# Substitutions in a minibinder against an Actinomycetospora Clp N-terminal domain protein

Target, a Clp protease N-terminal domain-containing protein from Actinomycetospora: MTAHGLRVPFWPGIATAREIAAAGGDRSVGTQHVLQALLRHGDTDAATILRTAGADEASVVAALAGIAGTGCRTGAVPTERIPVSPRVLALIRTAGHPSAAHGKVSDLEVLRALLRDDEPSLARLVLSALGAERHLLHALPTDRVDDGGGDLVGA

Starting minibinder, 91 residues: MTLEELREKVEEILDKYDVEKNAYLVYEDIMDLYEDNYDELIELTEKEFGVKFSEEDIENYKAQSEIMELIDDFVYEVGGEKTRIKYIFIN

Modelled complex:
């Protein structure tokens, strides 16, 4: 009985991200495909916030073409076999509610996780190129509970 | 495939590049390793972690997540934490 400590939360949108990667001939599901999947879902809060910030799907695709002109793309790959990048796996692991009791991750939680990432991602580069980051950070306060006084009190 | 064979394949990838300058190429070769050895990696990971992947685990990404942890452990062992961080947080 072997959970290896941590159960991986489930984000249903990964299926959409895989379809996007497959249609583009990409070898793996990256943060750019997660971003596009959020937009593809249409009438969600996450998609609406992105579009309001100037990051609609067409703009994201155009910005990606300008940034990530590398990366060999081949013909169709079976959607179920396209790997999820380690970055996206890590993003999903940290995106969920702290309790993780639900085992599911929402689109809005994934968007917040994309914006919380301290290390640049391709999705963040696209959002920056579109000038959307400042608006998104105002619209989606990060779930950071860094109060600035806690640790040394305990010493 | 054996754990030693997987370690050797990871080592070959990391020796091929200056990881500090070519993290994307390391990443792409790691993805090739995963794709090219998928069925063997499923079996190896099940054995190593004492788990049995369901069809759902294979289809969604949970099995992949466990496989990537195994590969990532070897990336850390061979290349150190700095290499592991660069490889994981590239995309």
């Amino acid at each position: 009985m072997t959970a290896h400590g941590l159960r991986v939360p489930f984000w249903p949108g990964i299926a959409t991200a895989r379809e996007i990667a497959a249609a583009g001939g990409d070898r793996s599901v990256g943060t750019q495909h997660v971003l596009q999947a959020l937009l593809r879902h249409g009438d969600t809060d996450a998609a609406t916030i992105l579009r309001t910030a100037g990051a609609d799907e067409a703009s994201v695709v155009a910005a990606l073409a300008g940034i990530a002109g590398t990366g060999c793309r081949t013909g169709a790959v079976p959607t179920e076999r396209i790997p999820v990048s380690p970055r996206v796996l890590a993003l999903i692991r940290t995106a969920g509610h702290p309790s993780a009791a639900h085992g599911k991750v929402s689109d809005l939680e994934v968007l917040r996780a994309l914006l919380r990432d301290d290390e640049p991602s391709l999705a963040r580069l696209v959002l920056s190129a579109l000038g959307a980051e400042r608006h998104l950070l105002h619209a989606l306060p990060t779930d950071r509970v860094d109060d600035g006084g806690g640790d040394l009190v305990g010493a | 495939m054996t754990l030693e064979e997987l370690r050797e394949k990871v080592e070959e990838i990391l020796d091929k590049y200056d990881v500090e300058k070519n993290a994307y190429l390391v990443y792409e070769d790691i993805m090739d390793l995963y794709e090219d050895n998928y069925d063997e990696l499923i079996e190896l990971t099940e054995k190593e972690f004492g788990v049995k992947f369901s069809e759902e685990d294979i289809e969604n990404y949970k099995a992949q997540s466990e496989i990537m942890e195994l590969i990532d452990d070897f990336v850390y062992e061979v290349g150190g934490e700095k290499t592991r961080i660069k490889y994981i947080f590239i995309n």

The starting binder lay across the target's P83–R87 stretch. Its second helix reached target R27 and S28, the beginning of its fourth helix lay near target V8 and F10, and its tail met target T31, R87 and E119. All structures were computed, and each change in binding reflects a prediction about that variant's interface rather than a measurement.

Each design was compared with the baseline, the best binder up to that point.

## F89V

Binder F89, in the fifth helix, packed against target R87 and E119 and made a backbone hydrogen bond to R87. The predicted effect of valine was negative, and the binder could not be placed with confidence. A short, branched side chain may lack the reach to cover those two long target residues.

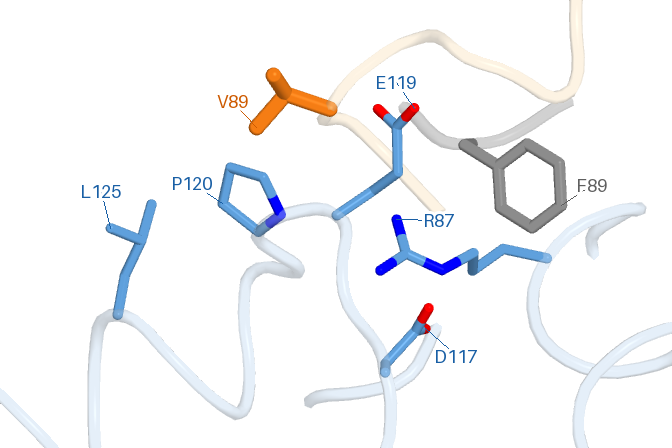
F89V laid onto the earlier pose, with the old side chain gray, the new one orange, and target residues including R87 and E119 blue. The close-ups each come from a single predicted structure, whose polar contacts are dashed; the discussion ignores those that don't recur across predictions.

## Y38I

Binder Y38, in the second helix, only grazed target R81. Isoleucine had a strongly negative predicted effect and left no reliable pose. So light a contact does not explain the loss, though the ring may have supported the binder's own fold.

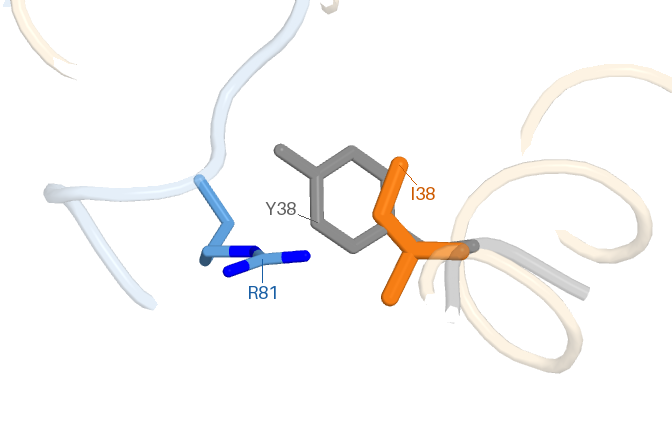
Y38I beside target R81.

## F89R

Arginine replaced the binder ring that rested on target R87 and E119. The predicted effect was neutral, and the baseline stayed. R89 kept the backbone bond and formed salt bridges with target D117 and E119, but it also brought positive charge close to target R87. Attraction and repulsion may have roughly cancelled.

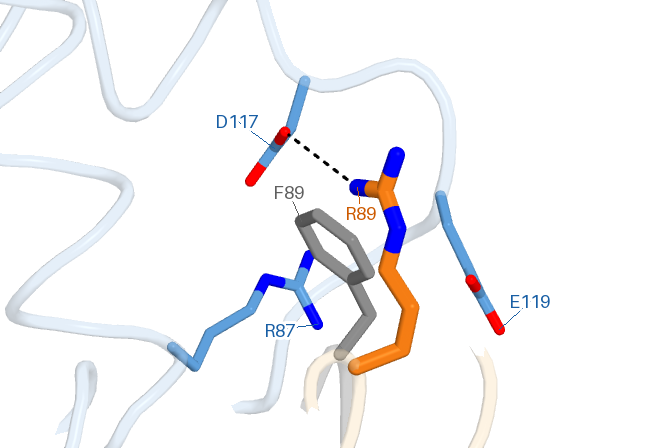
F89R with target R87, D117 and E119.

## Y61R and N91D

Binder Y61, in a loop, packed on target F10, I14, L89 and I92 and hydrogen-bonded to the backbone of P9 and W11. The binder's last residue, N91, bonded to target T31 through its backbone. Together the substitutions had a large negative predicted effect, with no dependable pose. Putting arginine in a hydrophobic patch could be costly, but neither change was tested alone.

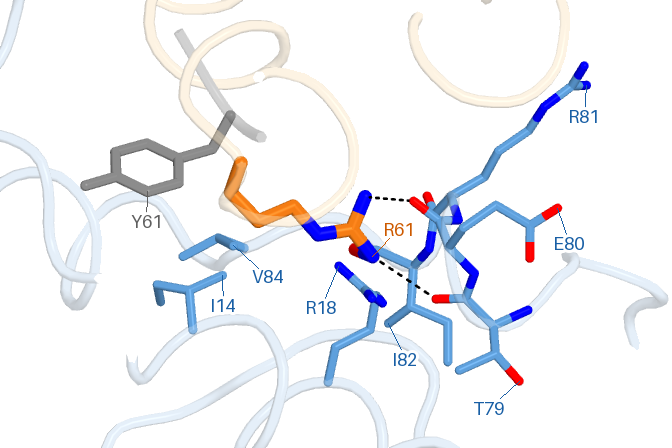
Y61R among target residues including I14, R18, I82 and V84.

## D72N

Binder D72, in the fourth helix, had no steady contact with the target. With asparagine the predicted effect was positive, and this design became the baseline.

The pose shifted and N72 packed on target P86. Binder E28 gained a salt bridge to target R27, and binder Y34 a hydrogen bond to the target's R81 backbone. Binder Y61 traded target F10 for V84, which binder Q64 released. A neutral amide probably sits against proline more easily than a carboxylate, although the benefit may have come from the wider rearrangement.

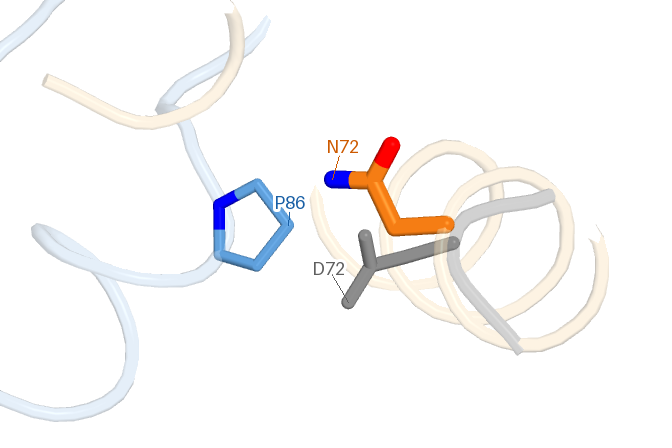
D72N near target P86, with the old binder laid onto the new pose.

## K52L and N91V

Binder K52 sat in a loop without lasting target contacts, while N91 bonded to target T31 and now packed on L122. For the pair, the predicted effect was strongly negative. L52 made no steady contact either, and V91 retained neither partner, forming only a backbone bond to target S85. A loosened tail is a plausible cause, but K52L may have contributed.

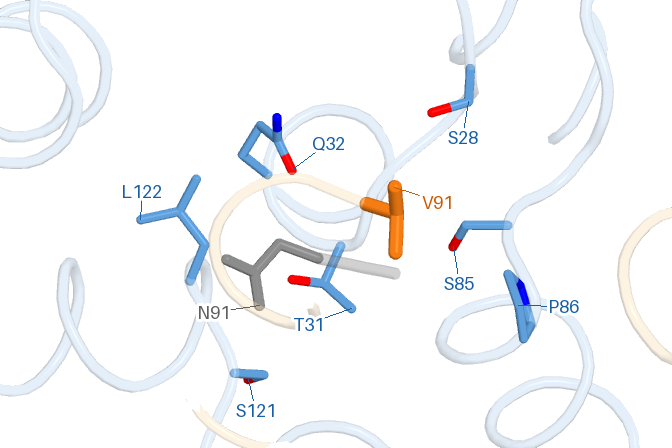
N91V near target T31, Q32, S85 and L122.

## K86Y

Binder K86, in the fifth helix, did not consistently touch the target. Tyrosine nevertheless produced a large negative predicted effect, and the placement became uncertain. The contacts offer no explanation.

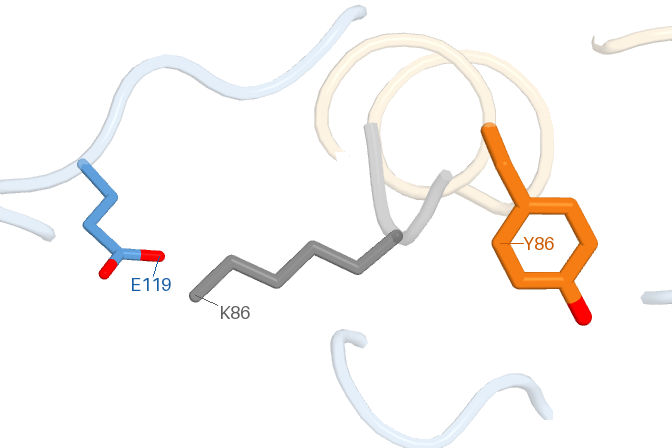
K86Y laid onto the earlier pose, beside target E119.

## N91F

This design changed only the binder's terminal asparagine, which lay against target T31 and L122. The predicted effect was heavily negative, and no trustworthy pose emerged. Although the bonds to T31 used the backbone, the side chain evidently mattered. This partly polar site may suit a compact amide better than a hydrophobic group.

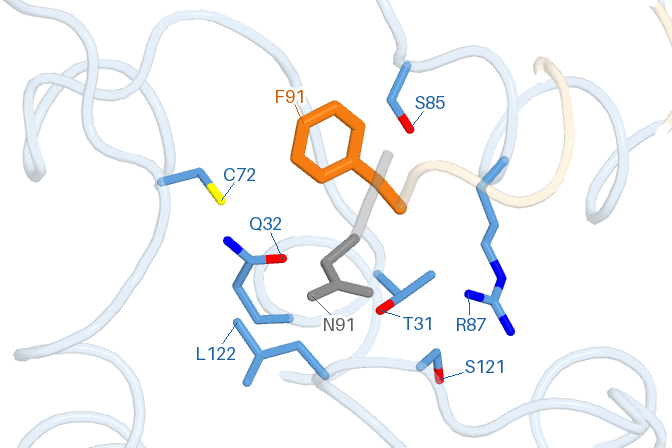
N91F among target residues including T31, Q32, S121 and L122.

## N60L

Binder N60, at the end of the third helix, packed on target F10. Leucine's predicted effect was negative. It still packed on F10, so the contacts leave the result unexplained. Asparagine may better accommodate the backbone turn where the helix ends.

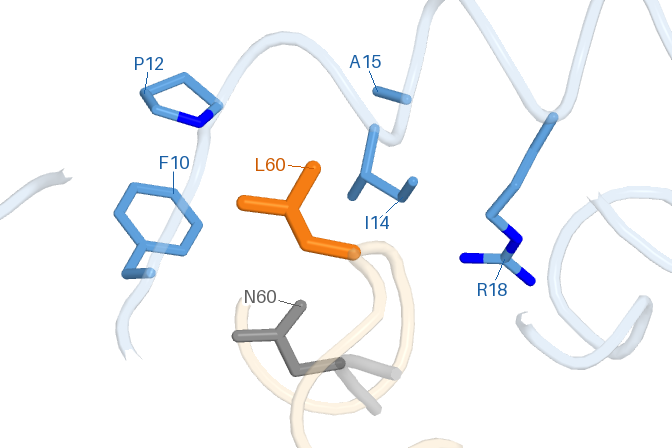
N60L near target F10, I14 and R18.

## Y34F

Binder Y34, in the second helix, packed on target P83 and hydrogen-bonded to the backbone of R81. Removing its hydroxyl had a strongly negative predicted effect, leaving the pose unresolved. Phenylalanine keeps the ring, so the hydrogen bond was probably important for positioning this helix.

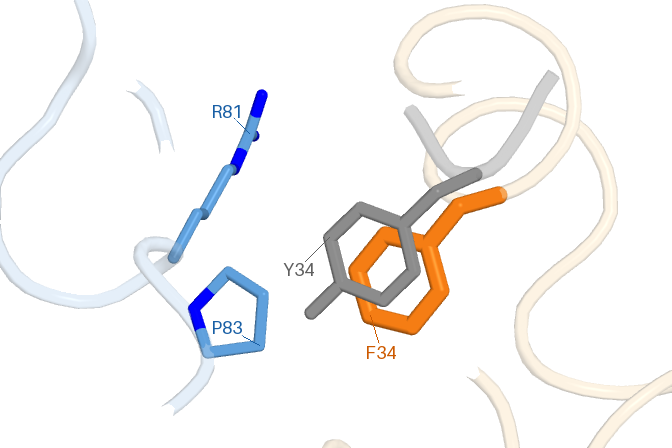
Y34F with target R81 and P83.

## D32Q and E35K

Both of these acids in the binder's second helix formed salt bridges with target R27, and E35 also touched target V77. The combined predicted effect was negative and large, with no convincing placement. Neutralizing one charge and reversing the other likely turned attraction to R27 into repulsion, though their separate shares are unknown.

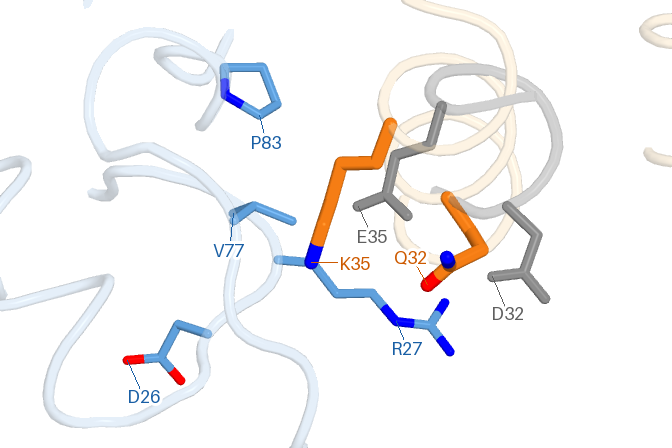
E35K and D32Q near target D26, R27, V77 and P83.

## F89L

In the baseline carrying D72N, binder F89 no longer made a steady target contact. Leucine gave a negative predicted effect. L89 did pack on target E119, but binder E66 lost its contact with target L6. The local contacts do not explain the decline, though both smaller aliphatic replacements at this position fared worse than phenylalanine.

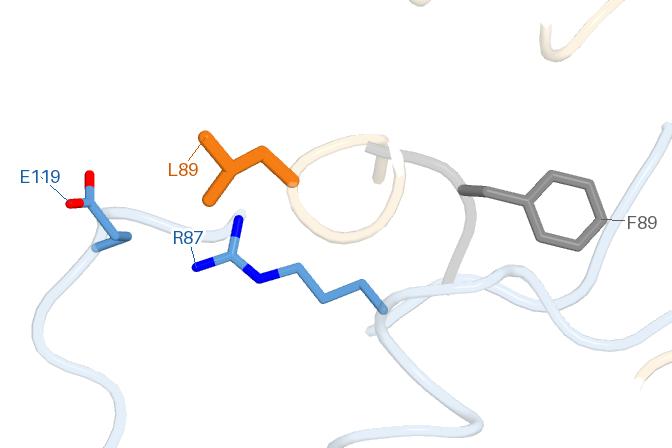
F89L near target R87 and E119, with the old binder laid onto the new pose.

## F49E and K62M

Binder F49, in the second helix, had by now no stable contact with the target. Binder K62, opening the fourth helix, packed on target V8 and hydrogen-bonded to its backbone. The predicted effect of the pair was positive, and both substitutions joined D72N in the baseline.

M62 packed across target L6, V8 and F10, while E49 merely brushed target R7. Binder D73 gained a salt bridge to R7, and binder I90 a backbone bond with target R87. Methionine's flexible, uncharged chain seems suited to that hydrophobic patch, but the gain cannot be assigned to either substitution alone.

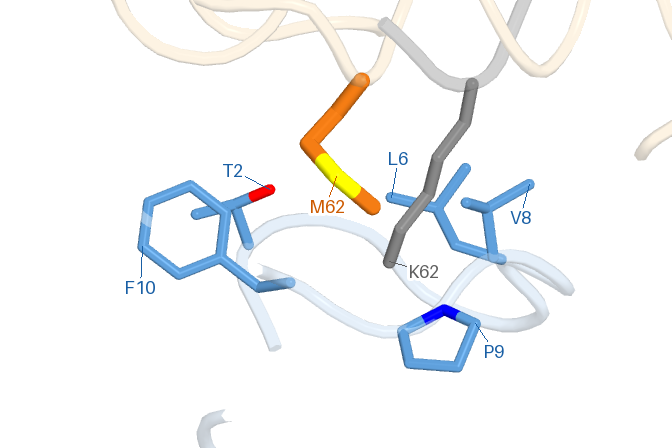
K62M against target residues including L6, V8 and F10.

## I90H

Binder I90, in the tail, packed on target P86 and paired its backbone with that of R87. Histidine had a sharply negative predicted effect. H90 held no steady target contact, and the binder's fourth helix lost contacts with target R7 and V8. A polar ring may be a poor replacement for isoleucine against proline, letting the tail pull away.

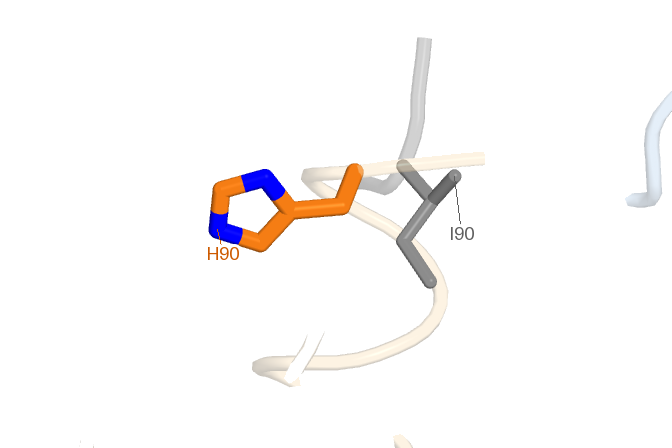
I90H with the old binder laid onto the new pose and no target residue close enough to be drawn.

## F89Y and N91T

Binder F89 again rested on target R87 and E119. Binder N91 now hydrogen-bonded to target T31, Q32, S85 and the L122 backbone. Changing both led to a large negative predicted effect. Y89 packed on target P120 instead, and T91 only skimmed its neighbors. Losing the asparagine's bonds would fit the other designs altered at 91, but tyrosine's part was not isolated.

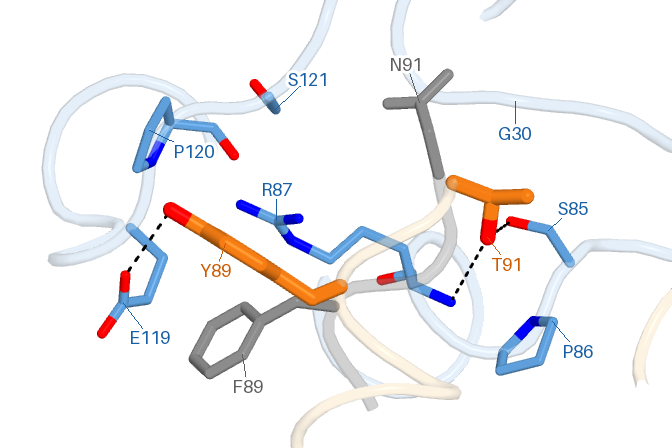
N91T and F89Y near target residues including S85, R87, E119 and P120.

## S65V

Binder S65, in the fourth helix, packed on target V8. Valine had a strongly positive predicted effect and was carried forward. V65 touched both target V8 and V84, probably filling a hydrophobic space that serine covered poorly. Binder Y27 gained hydrogen bonds to the backbone of target V84 and S85, although the bridge from binder E28 to target R27 and the bond from binder Y34 to target R81 were lost.

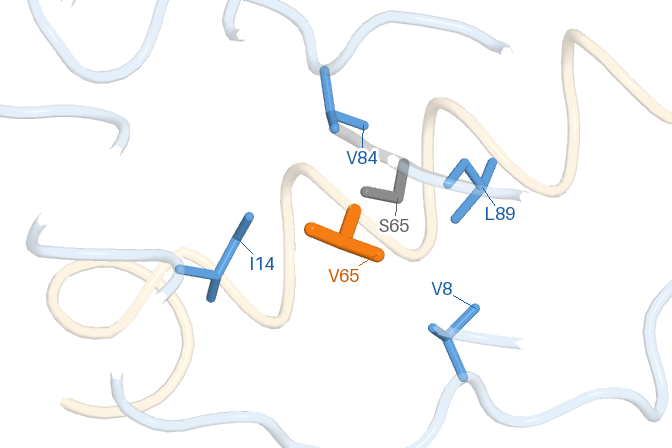
S65V among target V8, I14, V84 and L89.

## What the target favors

The best design combined F49E, K62M, S65V and D72N. Its interface was confidently modelled, and its predicted binding was far better than that of the start.

Final sequence: MTLEELREKVEEILDKYDVEKNAYLVYEDIMDLYEDNYDELIELTEKEEGVKFSEEDIENYMAQVEIMELINDFVYEVGGEKTRIKYIFIN

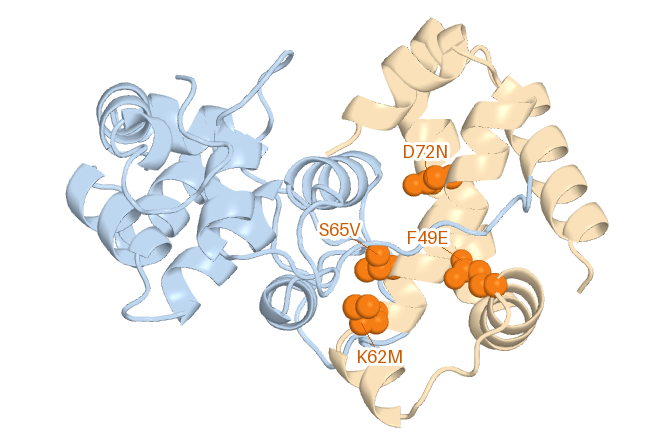
The final complex, with the target pale blue, the binder pale orange and the substituted side chains as orange spheres.

The predictions favor hydrophobic side chains over target V8, F10 and V84. Valine at binder 65 has the clearest support, while methionine at 62 was tested only in a pair. Next to them, binder Y61 finished packed on target I14, R18, V29, I82 and V84.

Along the target's E80–P86 stretch, the models favor tyrosines that both pack and hydrogen-bond to the backbone: binder Y27, and binder Y34, whose bond ended up at target E80. They also favor keeping acids at binder 32 and 35 opposite target R27, and a neutral amide at binder 72.

In the tail, they favor binder I90 against target P86 and binder N91 beside target T31 and Q32. Every design that replaced N91 fared far worse. Binder 89 tolerated phenylalanine or arginine, but lost ground with valine or leucine.

The predictions argue against removing the hydroxyl of binder Y34 or making the charge opposite target R27 more positive. They also warn against treating sparse contacts as freedom to substitute, since binder Y38I, N60L and K86Y all weakened predicted binding.